# Designing a minibinder for ATP synthase subunit delta

The target is ATP synthase subunit delta from Schwartzia succinivorans.

Target sequence: MLNLQLANKYSRAIFLLAQEENKLDEYGKELKQLSADIDSFPELKTYLASPMIPVQAKKEVAAKAGAEEGLSPMVQNFFSLLVEKGRSELLDEIVSEYENFANEAQGIVVADVTTARDLNGSQTDRLSNKLAEITGKTIKLRPHLDPKIIGGVVVRMGDKRIDGSLTGKLQALQAELLAD

Starting binder: SSSSRSERMVAFYERVIAVVRELLAEEDNEDAEEVAEILVEIKAKALENNPDLSPEVKERVRSLLEEVFQ

Predicted starting complex, target first:
Amino acid sequence: MLNLQLANKYSRAIFLLAQEENKLDEYGKELKQLSADIDSFPELKTYLASPMIPVQAKKEVAAKAGAEEGLSPMVQNFFSLLVEKGRSELLDEIVSEYENFANEAQGIVVADVTTARDLNGSQTDRLSNKLAEITGKTIKLRPHLDPKIIGGVVVRMGDKRIDGSLTGKLQALQAELLAD
Amino acid sequence: SSSSRSERMVAFYERVIAVVRELLAEEDNEDAEEVAEILVEIKAKALENNPDLSPEVKERVRSLLEEVFQ
């Protein structure tokens, strides 16, 4: 079972260091790229997870991979620590939790918006601005496509769904944006 | 100068220790302590891997990191 509480603790640690160094965005980008590259390179992922590989050998491979990624020394040291502790499998969740911490520190609320058709840049900006106006918060949109939804928009902010009265207002806004 | 650079590096690690102590004061001891230990381990690895620091500076910083849990 993936230990999500442990991933949260690692994420908090690197977030606090990033905040102290004023490198929230830099370390966030590096962590995200590292996670994505490991996910796309299954031989490395399997190697790092294997109990048959000595830790020192894993650390050497991790150092080489981090150098090829151009990781800053801090993120490289963090990755090396995860490998040393046998916790490299937590990296995806650590990155997700780091982004949550960084967004909260920056006063950003992520809104997951599901629509039947892609929003263009103008529609995205207008929706983001309207949501910020309604909520009083800074909004970062994450669009999702579901061609099967009919005549609507579904907005999730954090981990909770917008109620039906806001759904109706958002549908009206969507209709106005698409009519342009 | 190397002395001025060494002083700045020690001061930087002292700021990190201050963050750890504040974390330990603001949270449930068990969870905050575990996060603090991870934070200290990340910094210890950074110290270990920094070729620009003299052995004397590294030892001083190690001593400071160990005091964080006193």

Every structure here, and every gain or loss in binding, is a computational estimate rather than a measurement.

## Variant 1

Q: True or false: the E26Q, A44N variant is predicted to outperform the starting design.

A: True, and both changes carry forward. In the binder's loop, Gln26 sheds a negative charge and grazes target Arg12, while binder Glu27 loses its salt bridge to that arginine. Position 44, on the second helix, has no steady target contact before or after. These contacts do not explain the gain.

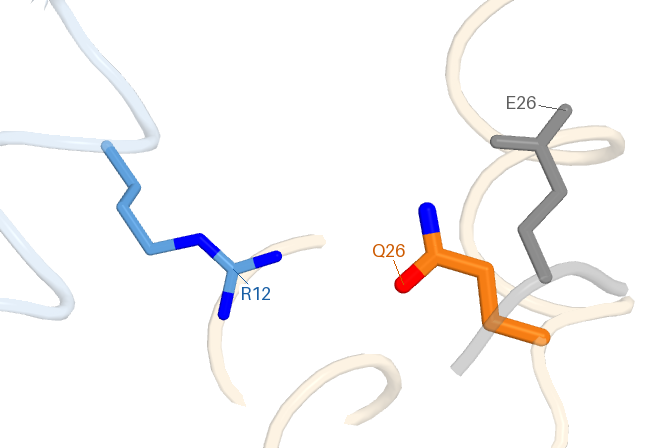
E26Q near target Arg12, with the old side chain gray, the new one orange and target residues blue, as in all close-ups. In every panel, a dashed line is a polar contact in that particular model; only those that persist from model to model count as bonds in the text.

## Variant 2

Q: Tighter or looser predicted binding after V35D?

A: Much looser. Binder Val35, on the second helix, packs against target Lys9, Arg12 and Ala13; with aspartate, the binder cannot be placed reliably. Despite the positive charges nearby, this spot probably needs a nonpolar group, since burying a carboxylate is costly.

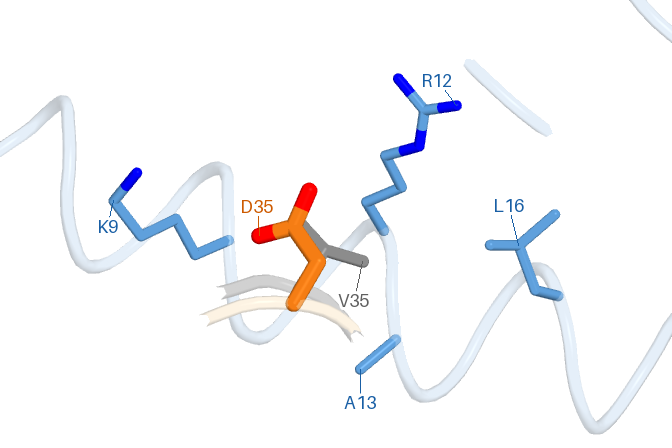
V35D with target Lys9, Arg12, Ala13 and Leu16.

## Variant 3

Q: Do V35I, I38L and E41M weaken predicted binding?

A: Yes, greatly, and no dependable complex emerges. Binder Val35 and Ile38 both rest on target Lys9 and Ala13, so extra bulk or altered branching may spoil their fit. Methionine also cannot replace binder Glu41's salt bridge to target Lys85. The three effects cannot be separated.

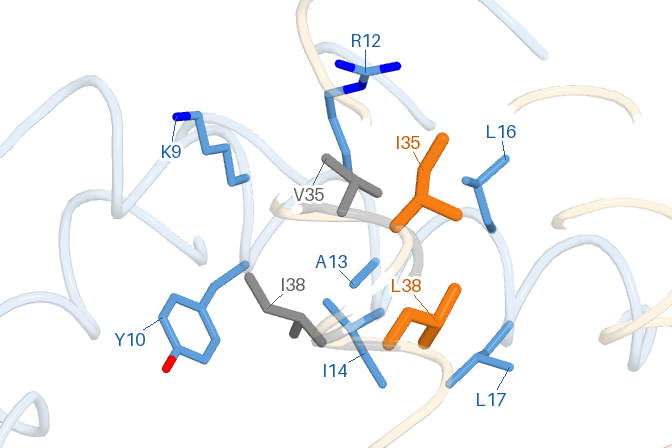
V35I and I38L, laid onto the earlier design's pose, near target Lys9, Tyr10, Arg12 and Ala13.

## Variant 4

Q: How do I38Y and N49L affect the computed favourability of binding?

A: It drops sharply, leaving the binding mode uncertain. Tyrosine may be too large for binder Ile38's place against target Lys9, Tyr10 and Ala13. Leucine cannot make binder Asn49's hydrogen bond to target Asn77. Either could be responsible.

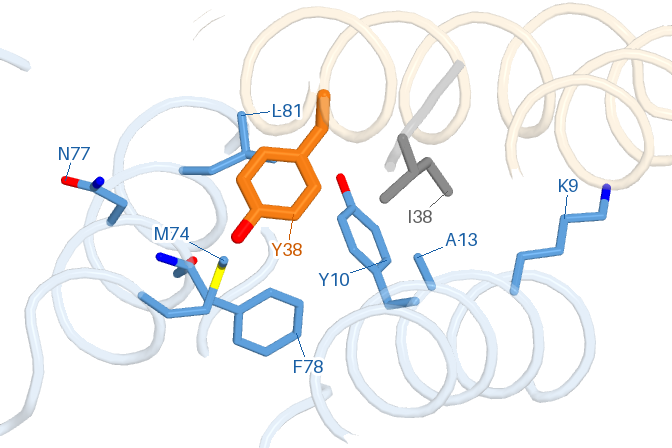
I38Y with target residues including Lys9, Tyr10 and Ala13.

## Variant 5

Q: True or false: the R15N, E41W variant is expected to beat the best design so far.

A: False, it falls far behind and has no trustworthy placement. Arg15, on the binder's first helix, pairs with target Glu20, and binder Glu41 with target Lys85. Both replacements are neutral, so losing two salt bridges is a plausible cause.

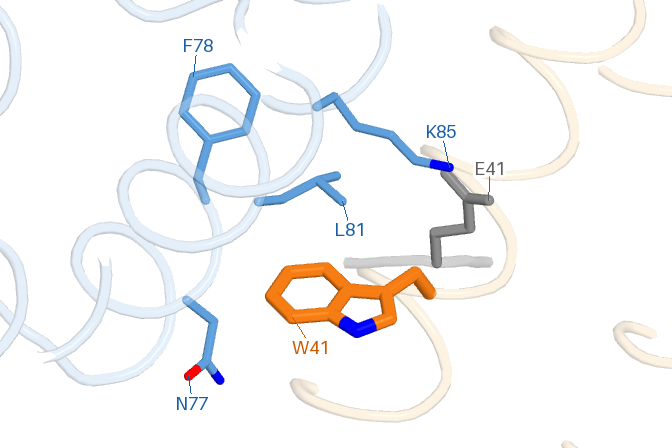
E41W with target Asn77, Phe78, Leu81 and Lys85.

## Variant 6

Q: Tighter or looser modelled binding after I38F and K45Y?

A: Far looser, with the binder's position unresolved. A ring at binder position 38 may crowd target Tyr10 and Ala13. Binder Lys45 lies along target Asn77, Ser80 and Leu81 and pairs with Glu84; tyrosine trades its charge for more bulk.

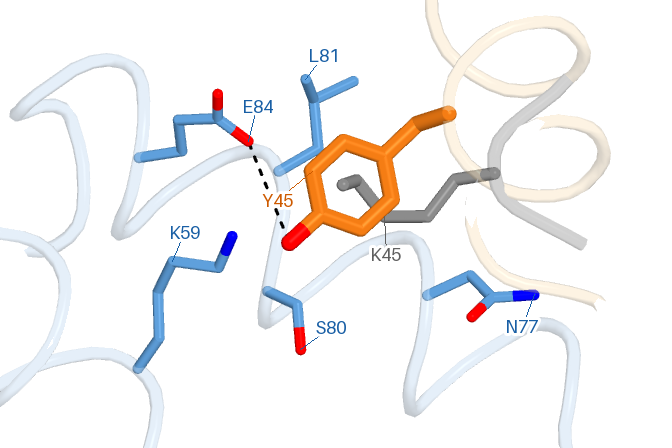
K45Y with target Lys59, Asn77, Ser80, Leu81 and Glu84.

## Variant 7

Q: Do E41K and I42L weaken computed binding?

A: Yes, severely, and the model finds no convincing arrangement. Lysine at binder position 41 could repel target Lys85, which the glutamate attracts. Leucine also reshapes the side chain at binder position 42, where isoleucine packs on target Leu17 and Phe78.

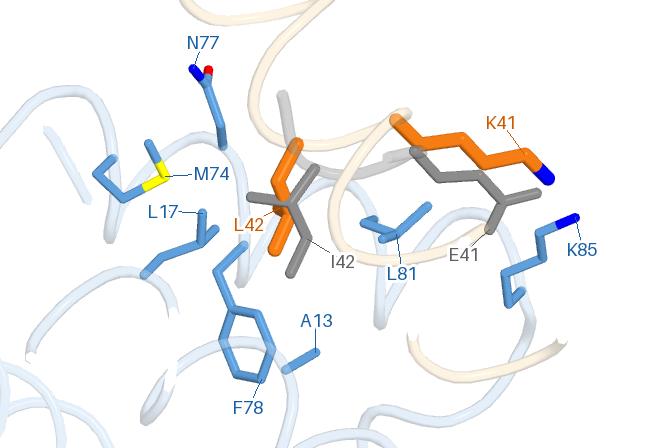
I42L and E41K near target Leu17, Phe78, Leu81 and Lys85.

## Variant 8

Q: What does F12R do to the predicted favourability of binding?

A: It goes up, and the change is kept. Phe12, on the binder's first helix, leans on target Glu21, whereas the arginine makes no lasting target contact. Binder Lys43 also leaves target Met74. Long-range attraction to target Glu20 and Glu21 might help, but no new contact accounts for the gain.

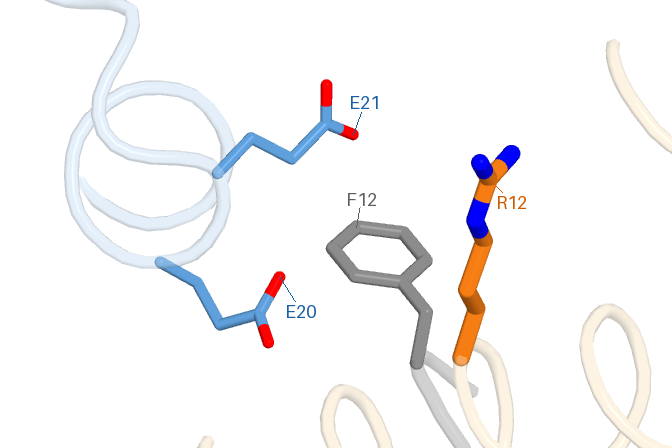
F12R with target Glu20 and Glu21.

## Variant 9

Q: True or false: the K45I, A46N variant is predicted to outperform the best design so far.

A: True, and both changes stay. Binder Ile45 still packs on target Asn77 and Leu81. It gives up Ser80 and the Glu84 salt bridge, but also removes a positive charge close to target Lys59. Binder Asn46 brushes target Pro73 as well as Asn77. Relieved repulsion and nonpolar packing may contribute, though neither change is tested alone.

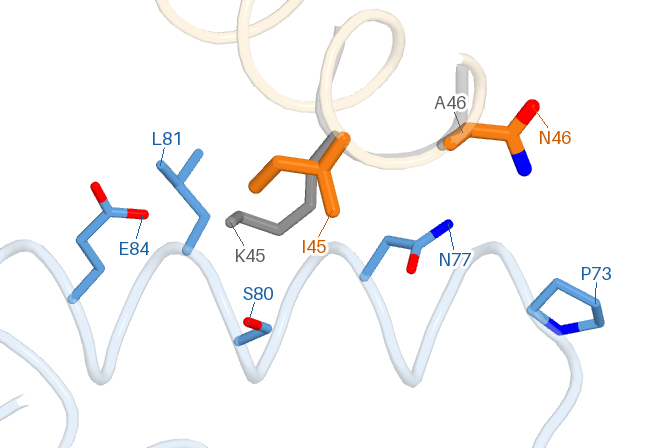
K45I and A46N near target Pro73, Asn77, Leu81 and Glu84.

## Variant 10

Q: Tighter or looser expected binding after V19I and I45P?

A: Much looser. Binder Ile19 adds target Leu16 to its Glu20 contact, and binder Ile42 gains contacts too. However, Pro45 loses target Leu81, and binder Asn49 loses its hydrogen bond to target Asn77. Proline lacks a backbone NH and may distort the second helix.

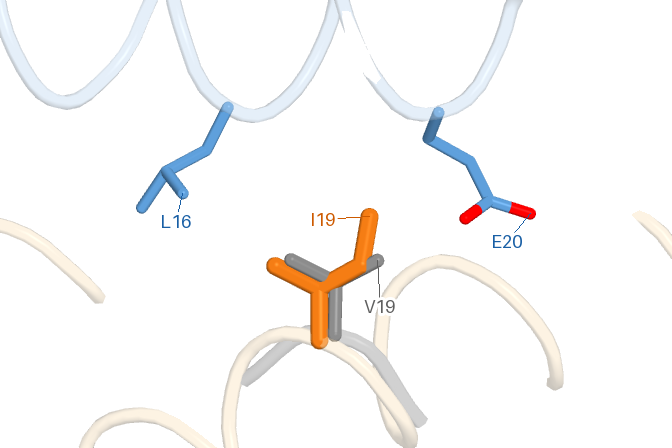
V19I with target Leu16 and Glu20.

## Variant 11

Q: Do V16W and V35D weaken predicted binding?

A: Yes, drastically, and the complex cannot be modelled with confidence. Tryptophan replaces the small binder Val16, which sits on target Leu17. V35D causes a large loss alone, so this says little about the tryptophan.

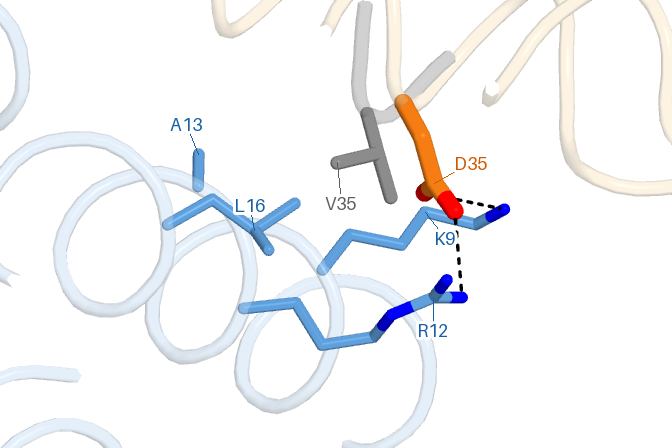
V35D with target Lys9, Arg12, Ala13 and Leu16.

## Variant 12

Q: How does I38W affect the modelled favourability of binding?

A: It falls steeply, with no reliable binding mode. This change isolates binder position 38, where isoleucine fits against target Lys9, Tyr10 and Ala13. Together with the leucine, tyrosine and phenylalanine variants, it suggests a site particular about shape as well as size.

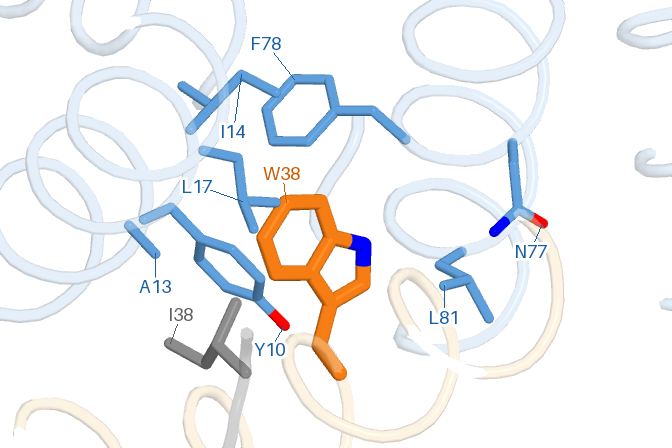
I38W near target Tyr10, Ala13, Ile14 and Phe78.

## Variant 13

Q: True or false: the R12F variant is computed to outperform the best design so far.

A: False, it does far worse. Unlike the arginine, binder Phe12 packs on target Glu20, Glu21 and Met74. Binder Glu27's salt bridge to target Arg12, which has re-formed in the best design so far, is lost. The added packing does not explain the drop.

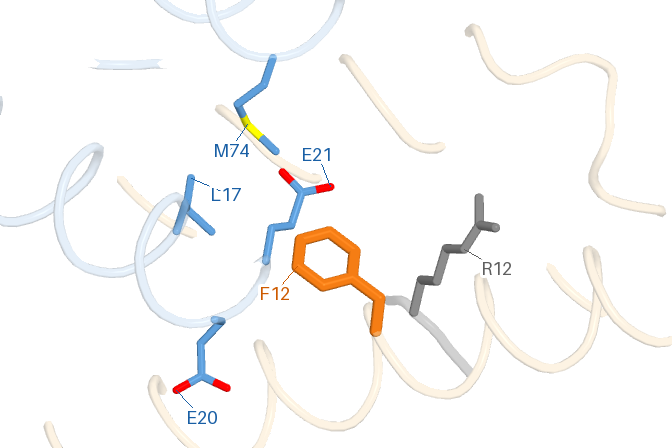
R12F with target Leu17, Glu20, Glu21 and Met74.

## Variant 14

Q: Tighter or looser predicted binding after I42V and I45V?

A: Looser. Each change removes one carbon. Binder Val42 keeps target Leu17 and Phe78, but binder Val45 holds only target Asn77 and no longer reaches Leu81. That missing nonpolar contact is the likelier cost.

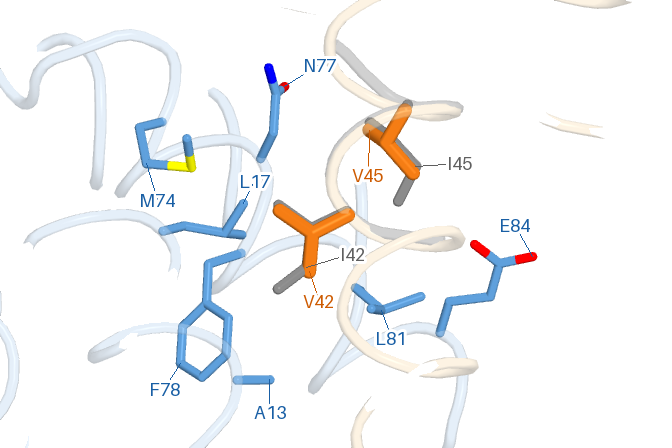
I42V and I45V near target Leu17, Asn77, Phe78 and Leu81.

## Variant 15

Q: Do V16F and E41F weaken modelled binding?

A: Yes, by a lot. Binder Phe41 keeps target Leu81 but forfeits the Lys85 salt bridge. Binder Phe16 extends from target Leu17 to Glu20, while binder Arg15 loses its salt bridge and Val19 its packing there. Binder Val35 also leaves target Arg12. The rings seem to cost more than they add.

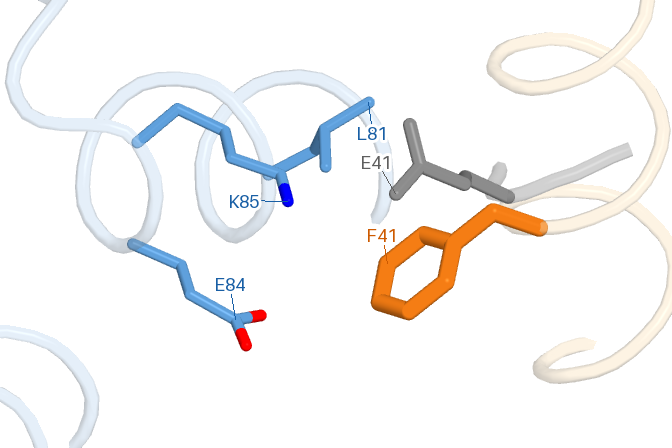
E41F with target Leu81, Glu84 and Lys85.

## Variant 16

Q: How do R12F, I42V and K43L affect the predicted favourability of binding?

A: It rises, and all three carry forward. Binder Phe12 packs on target Glu21 and Met74, and Val42 retains Leu17 and Phe78. Leu43 only skims target Leu17 and Met74, where the lysine packs on Leu17. Binder Val16 gains target Glu20 and Asn46 gains Met74, although Glu27's salt bridge goes.

R12F and I42V each appear in earlier losses, so context matters. Replacing the charged Lys43 may make the area around target Met74 more hospitable to a ring, but K43L is never tested alone.

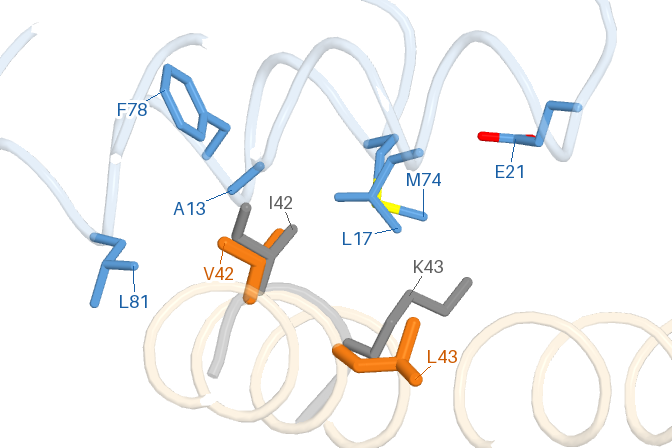
I42V and K43L near target Leu17, Glu21, Met74 and Phe78.

## Variant 17

Q: True or false: the D31E, V35W, E41F variant is expected to beat the best design so far.

A: False, it trails badly and its placement is doubtful. Glutamate lengthens binder Asp31, which pairs with target Lys9. Tryptophan probably overfills binder Val35's space beside target Ala13, and phenylalanine again removes the charge facing target Lys85.

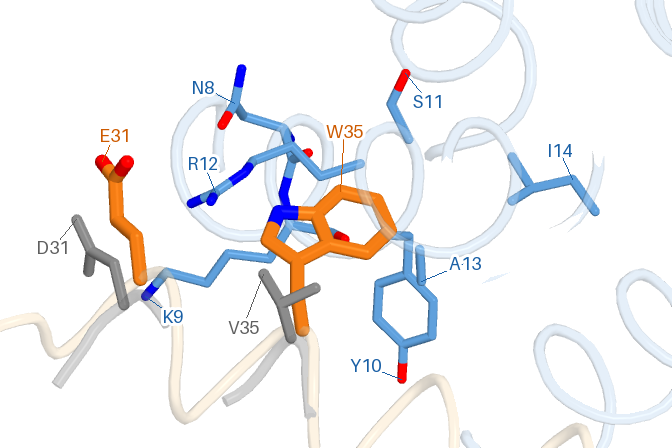
V35W and D31E, laid onto the earlier design's pose, near target Lys9, Arg12 and Ala13.

## Variant 18

Q: Tighter or looser computed binding after V42Y, L43I and I45L?

A: Looser. Binder Tyr42 keeps valine's contacts, adds target Met74 and Asn77, and hydrogen-bonds to the Met74 backbone. Binder Leu45 adds target Ser80. But Ile43 makes no steady contact, and binder Asn46 loses target Met74. The larger ring may disturb its neighbours, though the contacts leave the cause open.

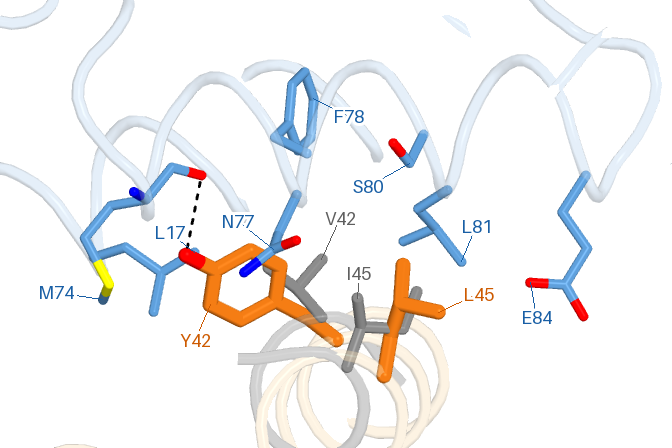
V42Y and I45L near target Leu17, Met74, Asn77, Phe78 and Leu81.

## What the target wants from a binder

The best design overall is variant 16: SSSSRSERMVAFYERVIAVVRELLAQEDNEDAEEVAEILVEVLNINLENNPDLSPEVKERVRSLLEEVFQ

It carries E26Q, I42V, K43L, A44N, K45I and A46N, with Phe12 restored. It is predicted to bind far better than the start, through a confidently modelled interface.

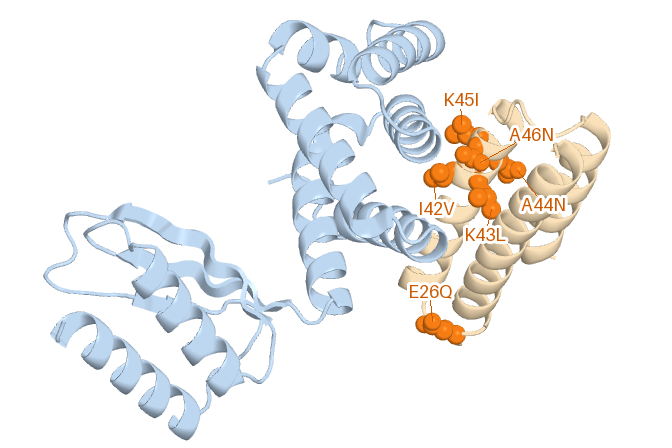
The final complex, with the target pale blue, the binder pale orange and side chains that differ from the start as orange spheres.

The predictions favor compact nonpolar side chains along the binder's second helix. Val35 and Ile38 sit over target Lys9 and Ala13, Leu39 over Ala13, Leu16 and Leu17, and Val42 over Leu17 and Phe78. Ile45 is long enough to reach target Leu81. On the first helix, Val16 and Val19 pack against target Glu20, while Phe12 is favored over arginine only alongside Val42 and Leu43.

Around this core, they favor complementary polar groups: binder Asp31 and Glu34 for target Lys9, Arg15 for Glu20, Glu41 for Lys85, and Asn49 for Asn77. Every variant replacing Glu41 fares much worse, though each has other changes too.

The clearest things to avoid are aspartate at binder position 35 and tryptophan at 38. Combined changes also argue against rings at 16, 35, 38 and 41, and proline at 45. Extra contacts alone do not ensure better predicted binding.